Biochemist: The target is a nucleotidyltransferase family protein from Roseimicrobium: MPDSDSMPVGDDNALELQLFRELNRLGARYIVVGSHAMRHHGADVPPQEVALLIDGDLEHQRVVLQALDTMPEKAAQELQGVDLREYTEVHVADRVLVKLATNLCGITYADAAAEIEWEEVDGVRIPYASLVMLWKTKQNHLEEDETDRIFLREKLKGILPEEELHSSPVTEGTSEGFLGQIWRKIF

The starting nanobody, numbered sequentially along its chain, is: QVQLVESGGGLVQAGGSLRLSCAASGRTTGNYAMGWFRQAPGKEREFVAAIGRGGRVMYYADSVKGRFTISRDNAKNTVYLQMNSLKPEDTAVYYCAATNNRTPFLRNEDPDYWGQGTQVTVSS

This is the structural model for those sequences.
């Protein structure tokens, strides 16, 4: 697209790249998911928040929070002492909205890390989730993920078995709901 | 001591929206992490959402992410839960909660203060 290089996207895109650079400099264990990963795989979706699947070990959580502390509003300081494993999703509203998860539909950093798809943007290497891992992280009944699942199903034809592409999402004892399962336990 | 008073509950059709409010008195809401829990008949009370003292970190349960948004207005000492795309499964008594702890509403950790609850009923 001609407008990505010739049009200022504002300071938010520069702040996102700065965040990735700092995450990399500190050795953070993170994988980019969400809209940025969908765009990496060619989906026509607007760029939105930075969504990260991170290693859940407390030491690795601290590295991610240290990188986030370079953001202008210091919003991540409110997470000091928080164990992100206790929540499905945590939003950090700095100049850039960052969503953090340690587990997405049963998929952890360790599960997805072997299939990281690196892309370099302005000298910054960004670790995107593979198509297969993105598909697995979206095996839920959430309406917000339906458009992404449709795109991913089409991209995965011939790569995954059709039975997997059309089977019911994982339920019971996971963070996803099963048809007929309505409520989640207090985590 | 902090007192929490919820409002905004009611009856709504599936797909509709409601906004719950929780007014805090006795201390500023800026000193507490605040949140919402809910309890359906015959079920255990479950975490819904929480917001940190500074209003910049928000936490969501899996069942409500993408549909519910928590926010706070420190000038009014009030925390809000905007509930969109409501489903019959969201029918419950919703409780506002507050904690003096840094970590809001960890598993097996009770809040320091509870509101009285407000009924939300979502009809099909």
């Amino acid at each position: 697209m001609p407008d990505s290089d010739s049009m200022p996207v504002g300071d938010d895109n520069a702040l996102e790249l700065q965040l990735f650079r700092e995450l990399n400099r500190l050795g953070a264990r993170y994988i980019v998911v969400g809209s940025h990963a969908m765009r990496h795989h060619g989906a026509d979706v607007p760029p939105q928040e930075v969504a990260l699947l991170i290693d859940g070990d407390l030491e690795h959580q601290r590295v991610v929070l240290q990188a986030l502390d370079t953001m202008p509003e210091k919003a991540a300081q409110e997470l000091q002492g928080v164990d992100l494993r206790e929540y499905t999703e945590v939003h950090v509203a700095d100049r850039v909205l960052v969503k953090l998860a340690t587990n997405l539909c049963g998929i952890t950093y360790a599960d997805a890390a072997a299939e990281i798809e690196w892309e370099e943007v302005d000298g910054v290497r960004i670790p995107y989730a593979s198509l297969v891992m993105l598909w697995k992280t979206k095996q839920n009944h959430l309406e917000e993920d339906e458009t992404d699942r449709i795109f991913l199903r089409e991209k995965l034809k011939g790569i995954l078995p059709e039975e997997e592409l059309h089977s019911s999402p994982v339920t019971e004892g996971t963070s996803e709901g099963f048809l007929g399962q309505i409520w989640r336990k207090i985590f | 001591q902090v007192q929490l008073v919820e409002s905004g509950g009611g009856l709504v059709q599936a797909g509709g929206s409601l906004r719950l409010s929780c007014a805090a008195s006795g201390r500023t809401t800026g000193n507490y992490a605040m949140g919402w829990f809910r309890q359906a008949p015959g079920k255990e009370r479950e975490f819904v959402a929480a917001i940190g003292r500074g209003g910049r970190v928000m936490y969501y349960a899996d069942s409500v992410k993408g549909r519910f948004t928590i926010s706070r207005d420190n000038a009014k000492n009030t925390v809000y839960l905007q509930m969109n795309s409501l489903k019959p499964e969201d029918t419950a008594v919703y409780y506002c909660a507050a904690t003096n702890n840094r970590t809001p509403f960890l598993r097996n950790e009770d809040p320091d203060y509870w509101g009285q609850g407000t009924q939300v009923t979502v009809s099909s």

Structural biologist: All structures and effects on binding here are computed predictions, presumably reasonable guesses, but not measurements.

Biochemist: The binder's G52, in CDR2, only grazes the target's E78. Can you tell me whether G52→S improves or worsens binding?

Structural biologist: It is predicted to improve it. The pose shifts, and serine lies against E78 and hydrogen-bonds to it. A small hydroxyl donor probably suits that carboxylate. This mutant becomes the reference.

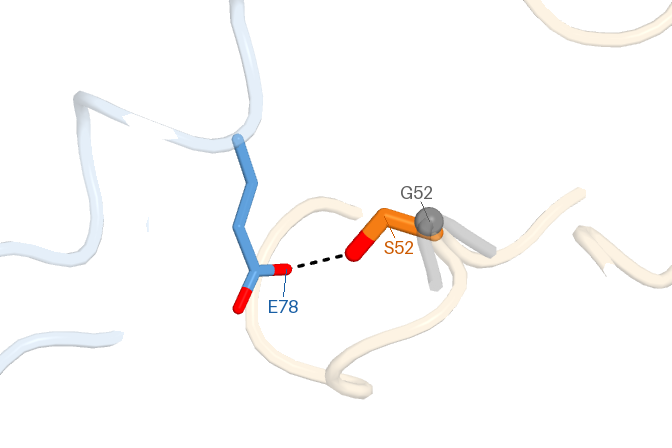
G52→S beside E78, with the old side chain gray, the new one orange and target residues blue. Each close-up shows one of several predicted models, with close polar atoms joined by dashes; the text goes by what most predictions agree on, which may be fewer bonds.

Biochemist: M58 in CDR2 rests against the target's H91, and their backbones hydrogen-bond. Could M58→T weaken the interaction?

Structural biologist: Unlikely; predicted binding stays similar. Threonine loses the side-chain contact but keeps the backbone bond. The pose shifts and adds contacts, including binder F47 against target Y87, which may compensate. The reference stands.

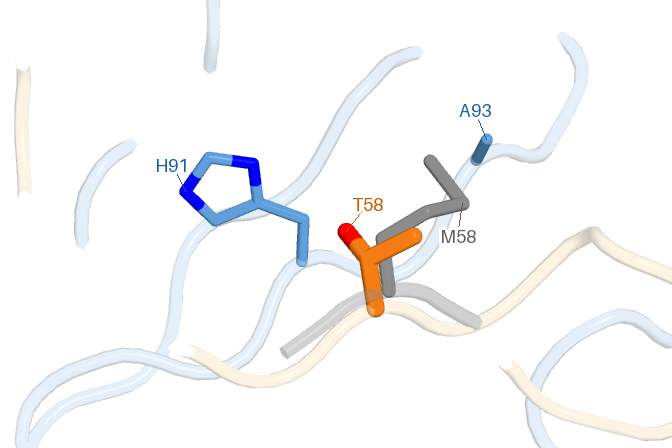
M58→T with the target's H91 and A93.

Biochemist: L106 in CDR3 leans on the target's E86 and Y87. Is binding preserved, improved, or reduced following L106→V?

Structural biologist: Preserved, in the model. The shorter valine only skims Y87, while the binder's F47 and Y59 gain contacts. Leucine's reach seems dispensable, but the reference is unchanged.

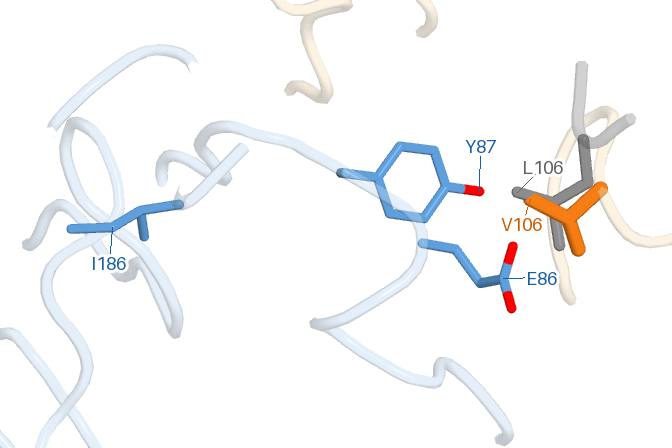
L106→V with the target's E86, Y87 and I186.

Biochemist: R107 in CDR3 forms a salt bridge with the target's E86 and touches I186. So if I introduce R107→M, does binding go down?

Structural biologist: No, it is expected to hold steady. Methionine finds no lasting partner, and the pose shifts. Either the bridge contributes little or new contacts elsewhere offset its loss. R107 stays.

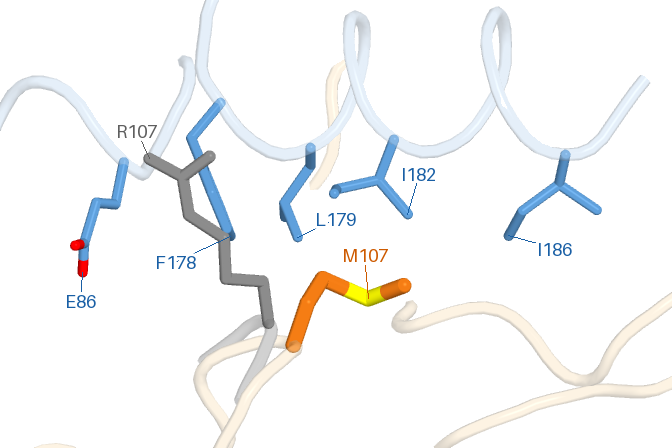
R107→M with target residues including E86, I182 and I186.

Biochemist: G54 in CDR2 hardly reaches the target's E78. How would G54→L change the interaction?

Structural biologist: The prediction is that it wouldn't. Leucine settles against E78 and makes a backbone hydrogen bond to it, but the binder's R56 and T103 lose contacts. Gains and losses may cancel, and the substitution is not kept.

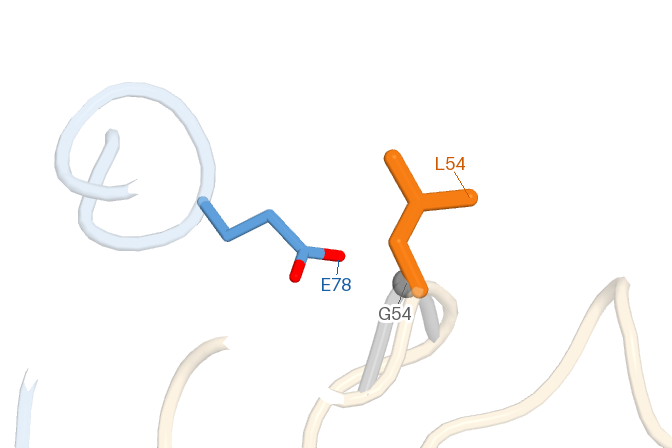
G54→L beside the target's E78.

Biochemist: S52 sits against the target's E78, hydrogen-bonded to it. How does S52→D change affinity?

Structural biologist: It probably lowers it, by the prediction. Aspartate still touches E78, but the hydrogen bond is gone, as are the contacts of the binder's R56 with E78. Repulsion between neighboring carboxylates is the likely cause. Serine stays.

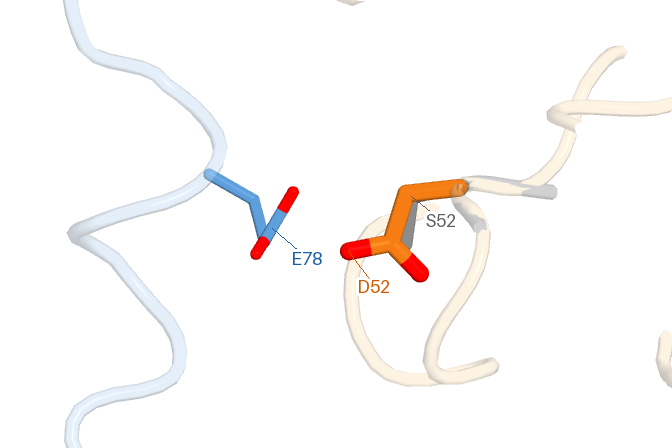
S52→D beside the target's E78.

Biochemist: G55 in CDR2 has only a glancing contact with the target's E78. Does G55→M improve or worsen binding?

Structural biologist: It worsens predicted binding and is dropped. Methionine gets no better hold on E78, and the pose shifts. The contacts don't explain the loss well; perhaps the loop needs a backbone shape that glycine adopts more easily.

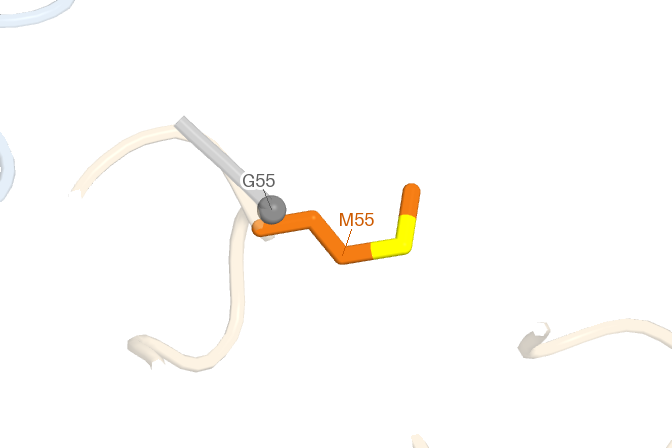
G55→M, with no target residue close enough to be drawn.

Biochemist: In CDR2, S52 hydrogen-bonds to the target's E78, G54 brushes it, and V57 lies against E78 and L79. Could S52→N, G54→E and V57→M together weaken the interaction?

Structural biologist: Yes, the predicted weakening is large. The model cannot place this mutant reliably, so there are no contacts to read. Crowding or added negative charge near E78 is plausible, but no single substitution can be blamed. None is kept.

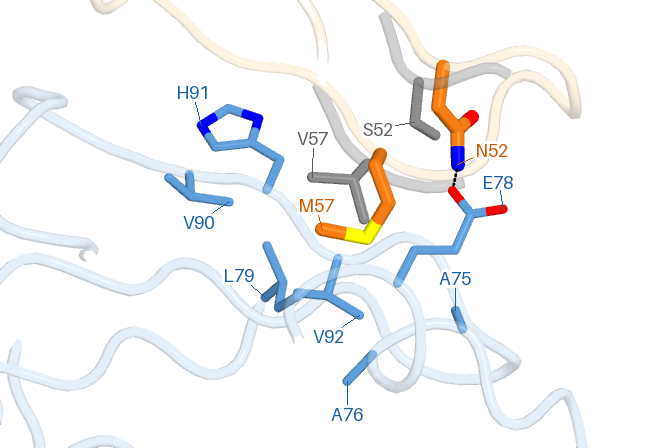
V57→M and S52→N with target residues including E78, L79 and V90.

Biochemist: M58 still has its side-chain contact and backbone bond with the target's H91. Is binding preserved, improved, or reduced following M58→I?

Structural biologist: Reduced, according to the model, so methionine stays. Isoleucine keeps the backbone bond and loses the side-chain contact. Threonine does the same without penalty, so that loss alone is no explanation. Isoleucine may simply lack the compensating contacts seen in the threonine mutant.

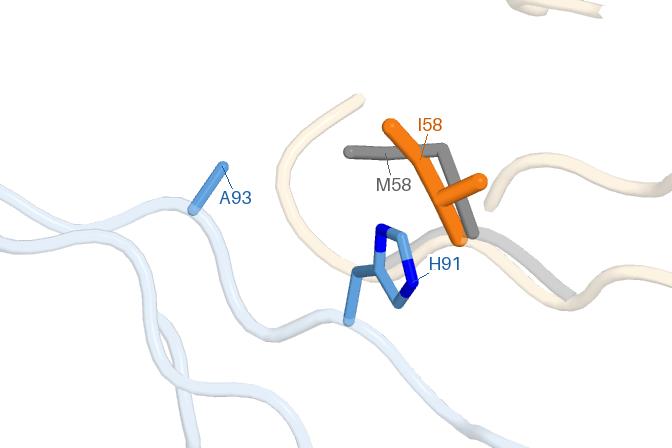
M58→I with the target's H91 and A93.

Biochemist: R102 in CDR3 rests on the target's Q80. If I introduce R102→K, does binding go down?

Structural biologist: No, computed binding holds steady. Lysine keeps the charge but scarcely meets Q80, suggesting that contact matters little. The reference remains as it is.

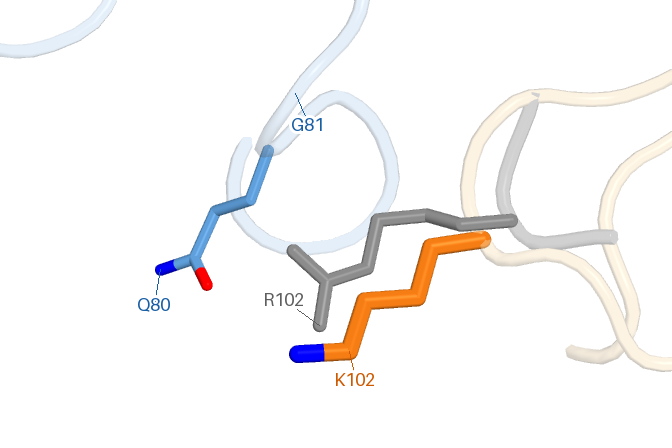
R102→K with the target's Q80 and G81.

Biochemist: Back to G54, at the fringe of the target's E78. How would G54→S change the interaction?

Structural biologist: It is expected to strengthen it. Serine hydrogen-bonds to E78 through both backbone and side chain. The pose shifts: the binder's R56 and V57 let go of E78, while its Y60 gains backbone bonds to the target's T88 and E89. Leucine also makes the backbone bond to E78 without benefit, so the hydroxyl probably makes the difference. This mutant, with both serines, is the new reference.

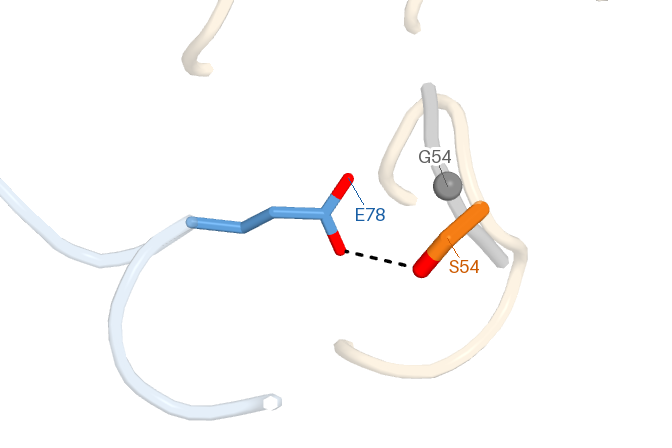
G54→S beside the target's E78.

Biochemist: In this reference's CDR3, T103 touches the target's V82, while R102 and L106 have no stable contact. How do R102→T, T103→D and L106→F together change affinity?

Structural biologist: They probably raise it, the model says. D103 hydrogen-bonds to the target's Y87, T102 just reaches E78, and F106 has no consistent partner. The pose shifts, bringing the binder's F105 against the target's L79 and Y87. A better-seated loop may explain the gain, though no one substitution can take the credit. All three join the reference.

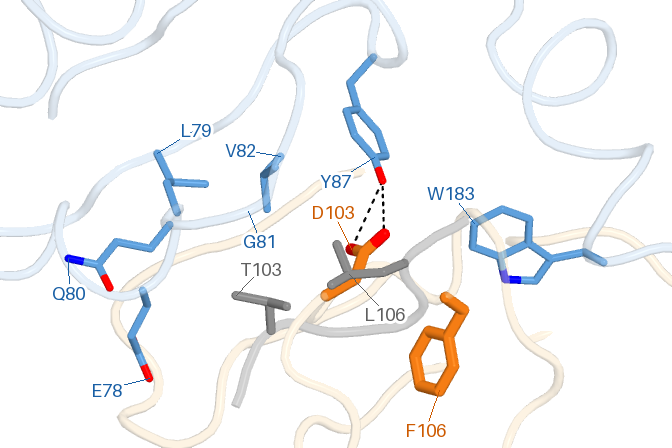
T103→D and L106→F with target residues including L79, V82, Y87 and W183.

Biochemist: N100 in CDR3 makes no lasting contact with the target. Can you tell me whether N100→R improves or worsens binding?

Structural biologist: Neither; it looks neutral in the prediction. Arginine finds no partner either, so its charge presumably has nothing to act on. It is not carried forward.

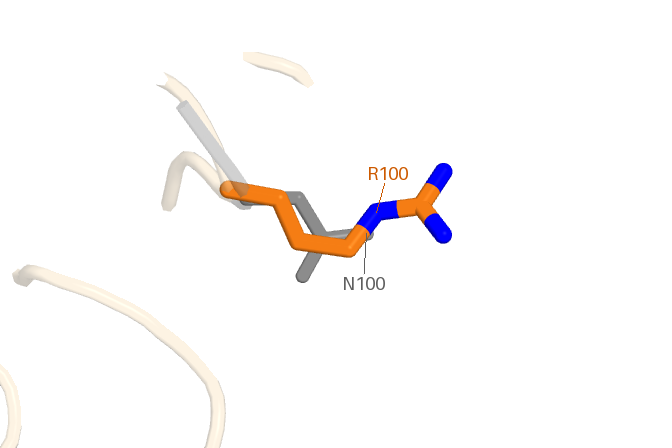
N100→R, with no target residue close enough to be drawn.

Biochemist: In CDR2, R53's backbone hydrogen-bonds to the target's E78, and Y59 lies against Y87 and E89. F106 in CDR3 has no steady partner. Could R53→G, Y59→D and F106→D weaken the interaction?

Structural biologist: Yes, predicted binding falls sharply. G53 only skims E78, D59 is nearly clear of Y87 and E89, and D106 brushes F187. The pose shifts, and the binder's K65 loses its salt bridge to E89. Removing an aromatic contact and adding negative charge against an acidic surface could both hurt, but the effects cannot be separated. The reference stands.

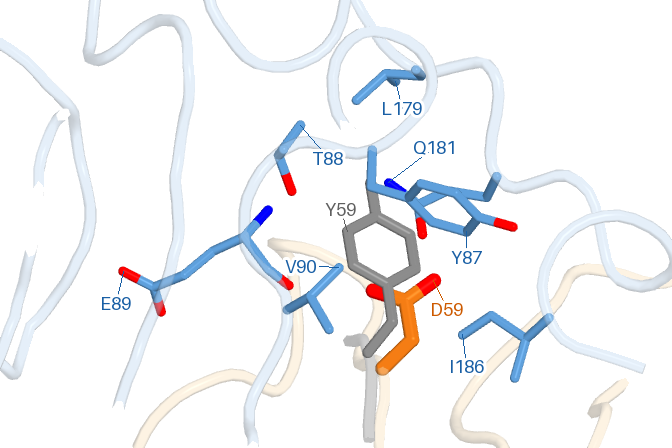
Y59→D with target residues including Y87, T88, E89 and V90.

Biochemist: P104 in CDR3 sits against the target's V82. Is binding preserved, improved, or reduced following P104→N?

Structural biologist: Reduced, as modelled. Asparagine holds no steady contact, the pose shifts, and the binder's R53 and D62 lose hydrogen bonds to the target's E78 and T88. Proline probably supplies both a nonpolar surface for V82 and stiffness for the loop, and it stays.

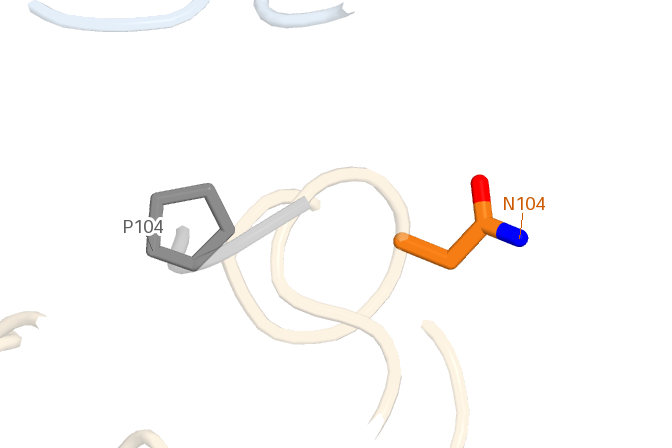
P104→N, with the old binder laid onto the new pose and no target residue close enough to be drawn.

Biochemist: Which design comes out best overall?

Structural biologist: The one carrying G52→S, G54→S, R102→T, T103→D and L106→F. It is predicted to bind far better than the start, with a confidently modelled interface: QVQLVESGGGLVQAGGSLRLSCAASGRTTGNYAMGWFRQAPGKEREFVAAISRSGRVMYYADSVKGRFTISRDNAKNTVYLQMNSLKPEDTAVYYCAATNNTDPFFRNEDPDYWGQGTQVTVSS

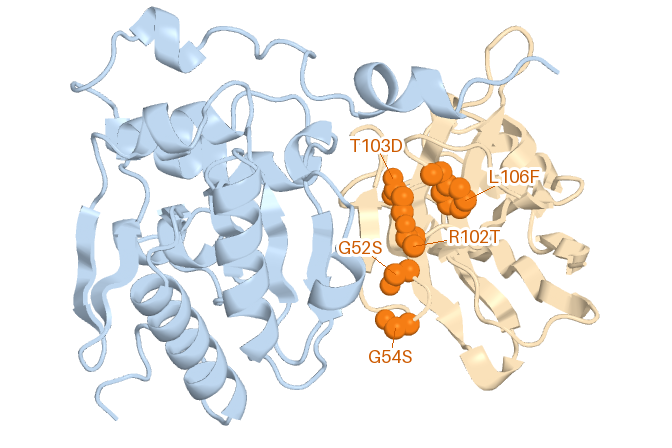
The final complex, with the target pale blue, the binder pale orange and side chains that differ from the start as orange spheres.

Biochemist: What does this target want from a binder?

Structural biologist: The predictions favor small hydrogen-bond donors around the target's E78, namely serines at binder positions 52 and 54. They also favor a nonpolar and aromatic face for the target's L79, V82, Y87 and V90, supplied by the binder's V57, Y59, P104 and F105, with D103 hydrogen-bonding to Y87. Of that group, only P104 is tested alone.

The binder's R56 and M58 pair their backbones with the target strand at A93 and H91. Basic side chains meet target glutamates: R56 with E73, K65 with E89 and E144, K87 with E143, and R107 with E86, although R107 appears replaceable. Binder positions 100, 102 and 106 also tolerate the single substitutions tried.

The predictions disfavor a carboxylate at 52, methionine in place of G55, isoleucine at 58 and asparagine in place of P104. Less certainly, because the evidence comes from combined substitutions, they argue against crowding the CDR2 residues around E78 or trading Y59's ring for an acid.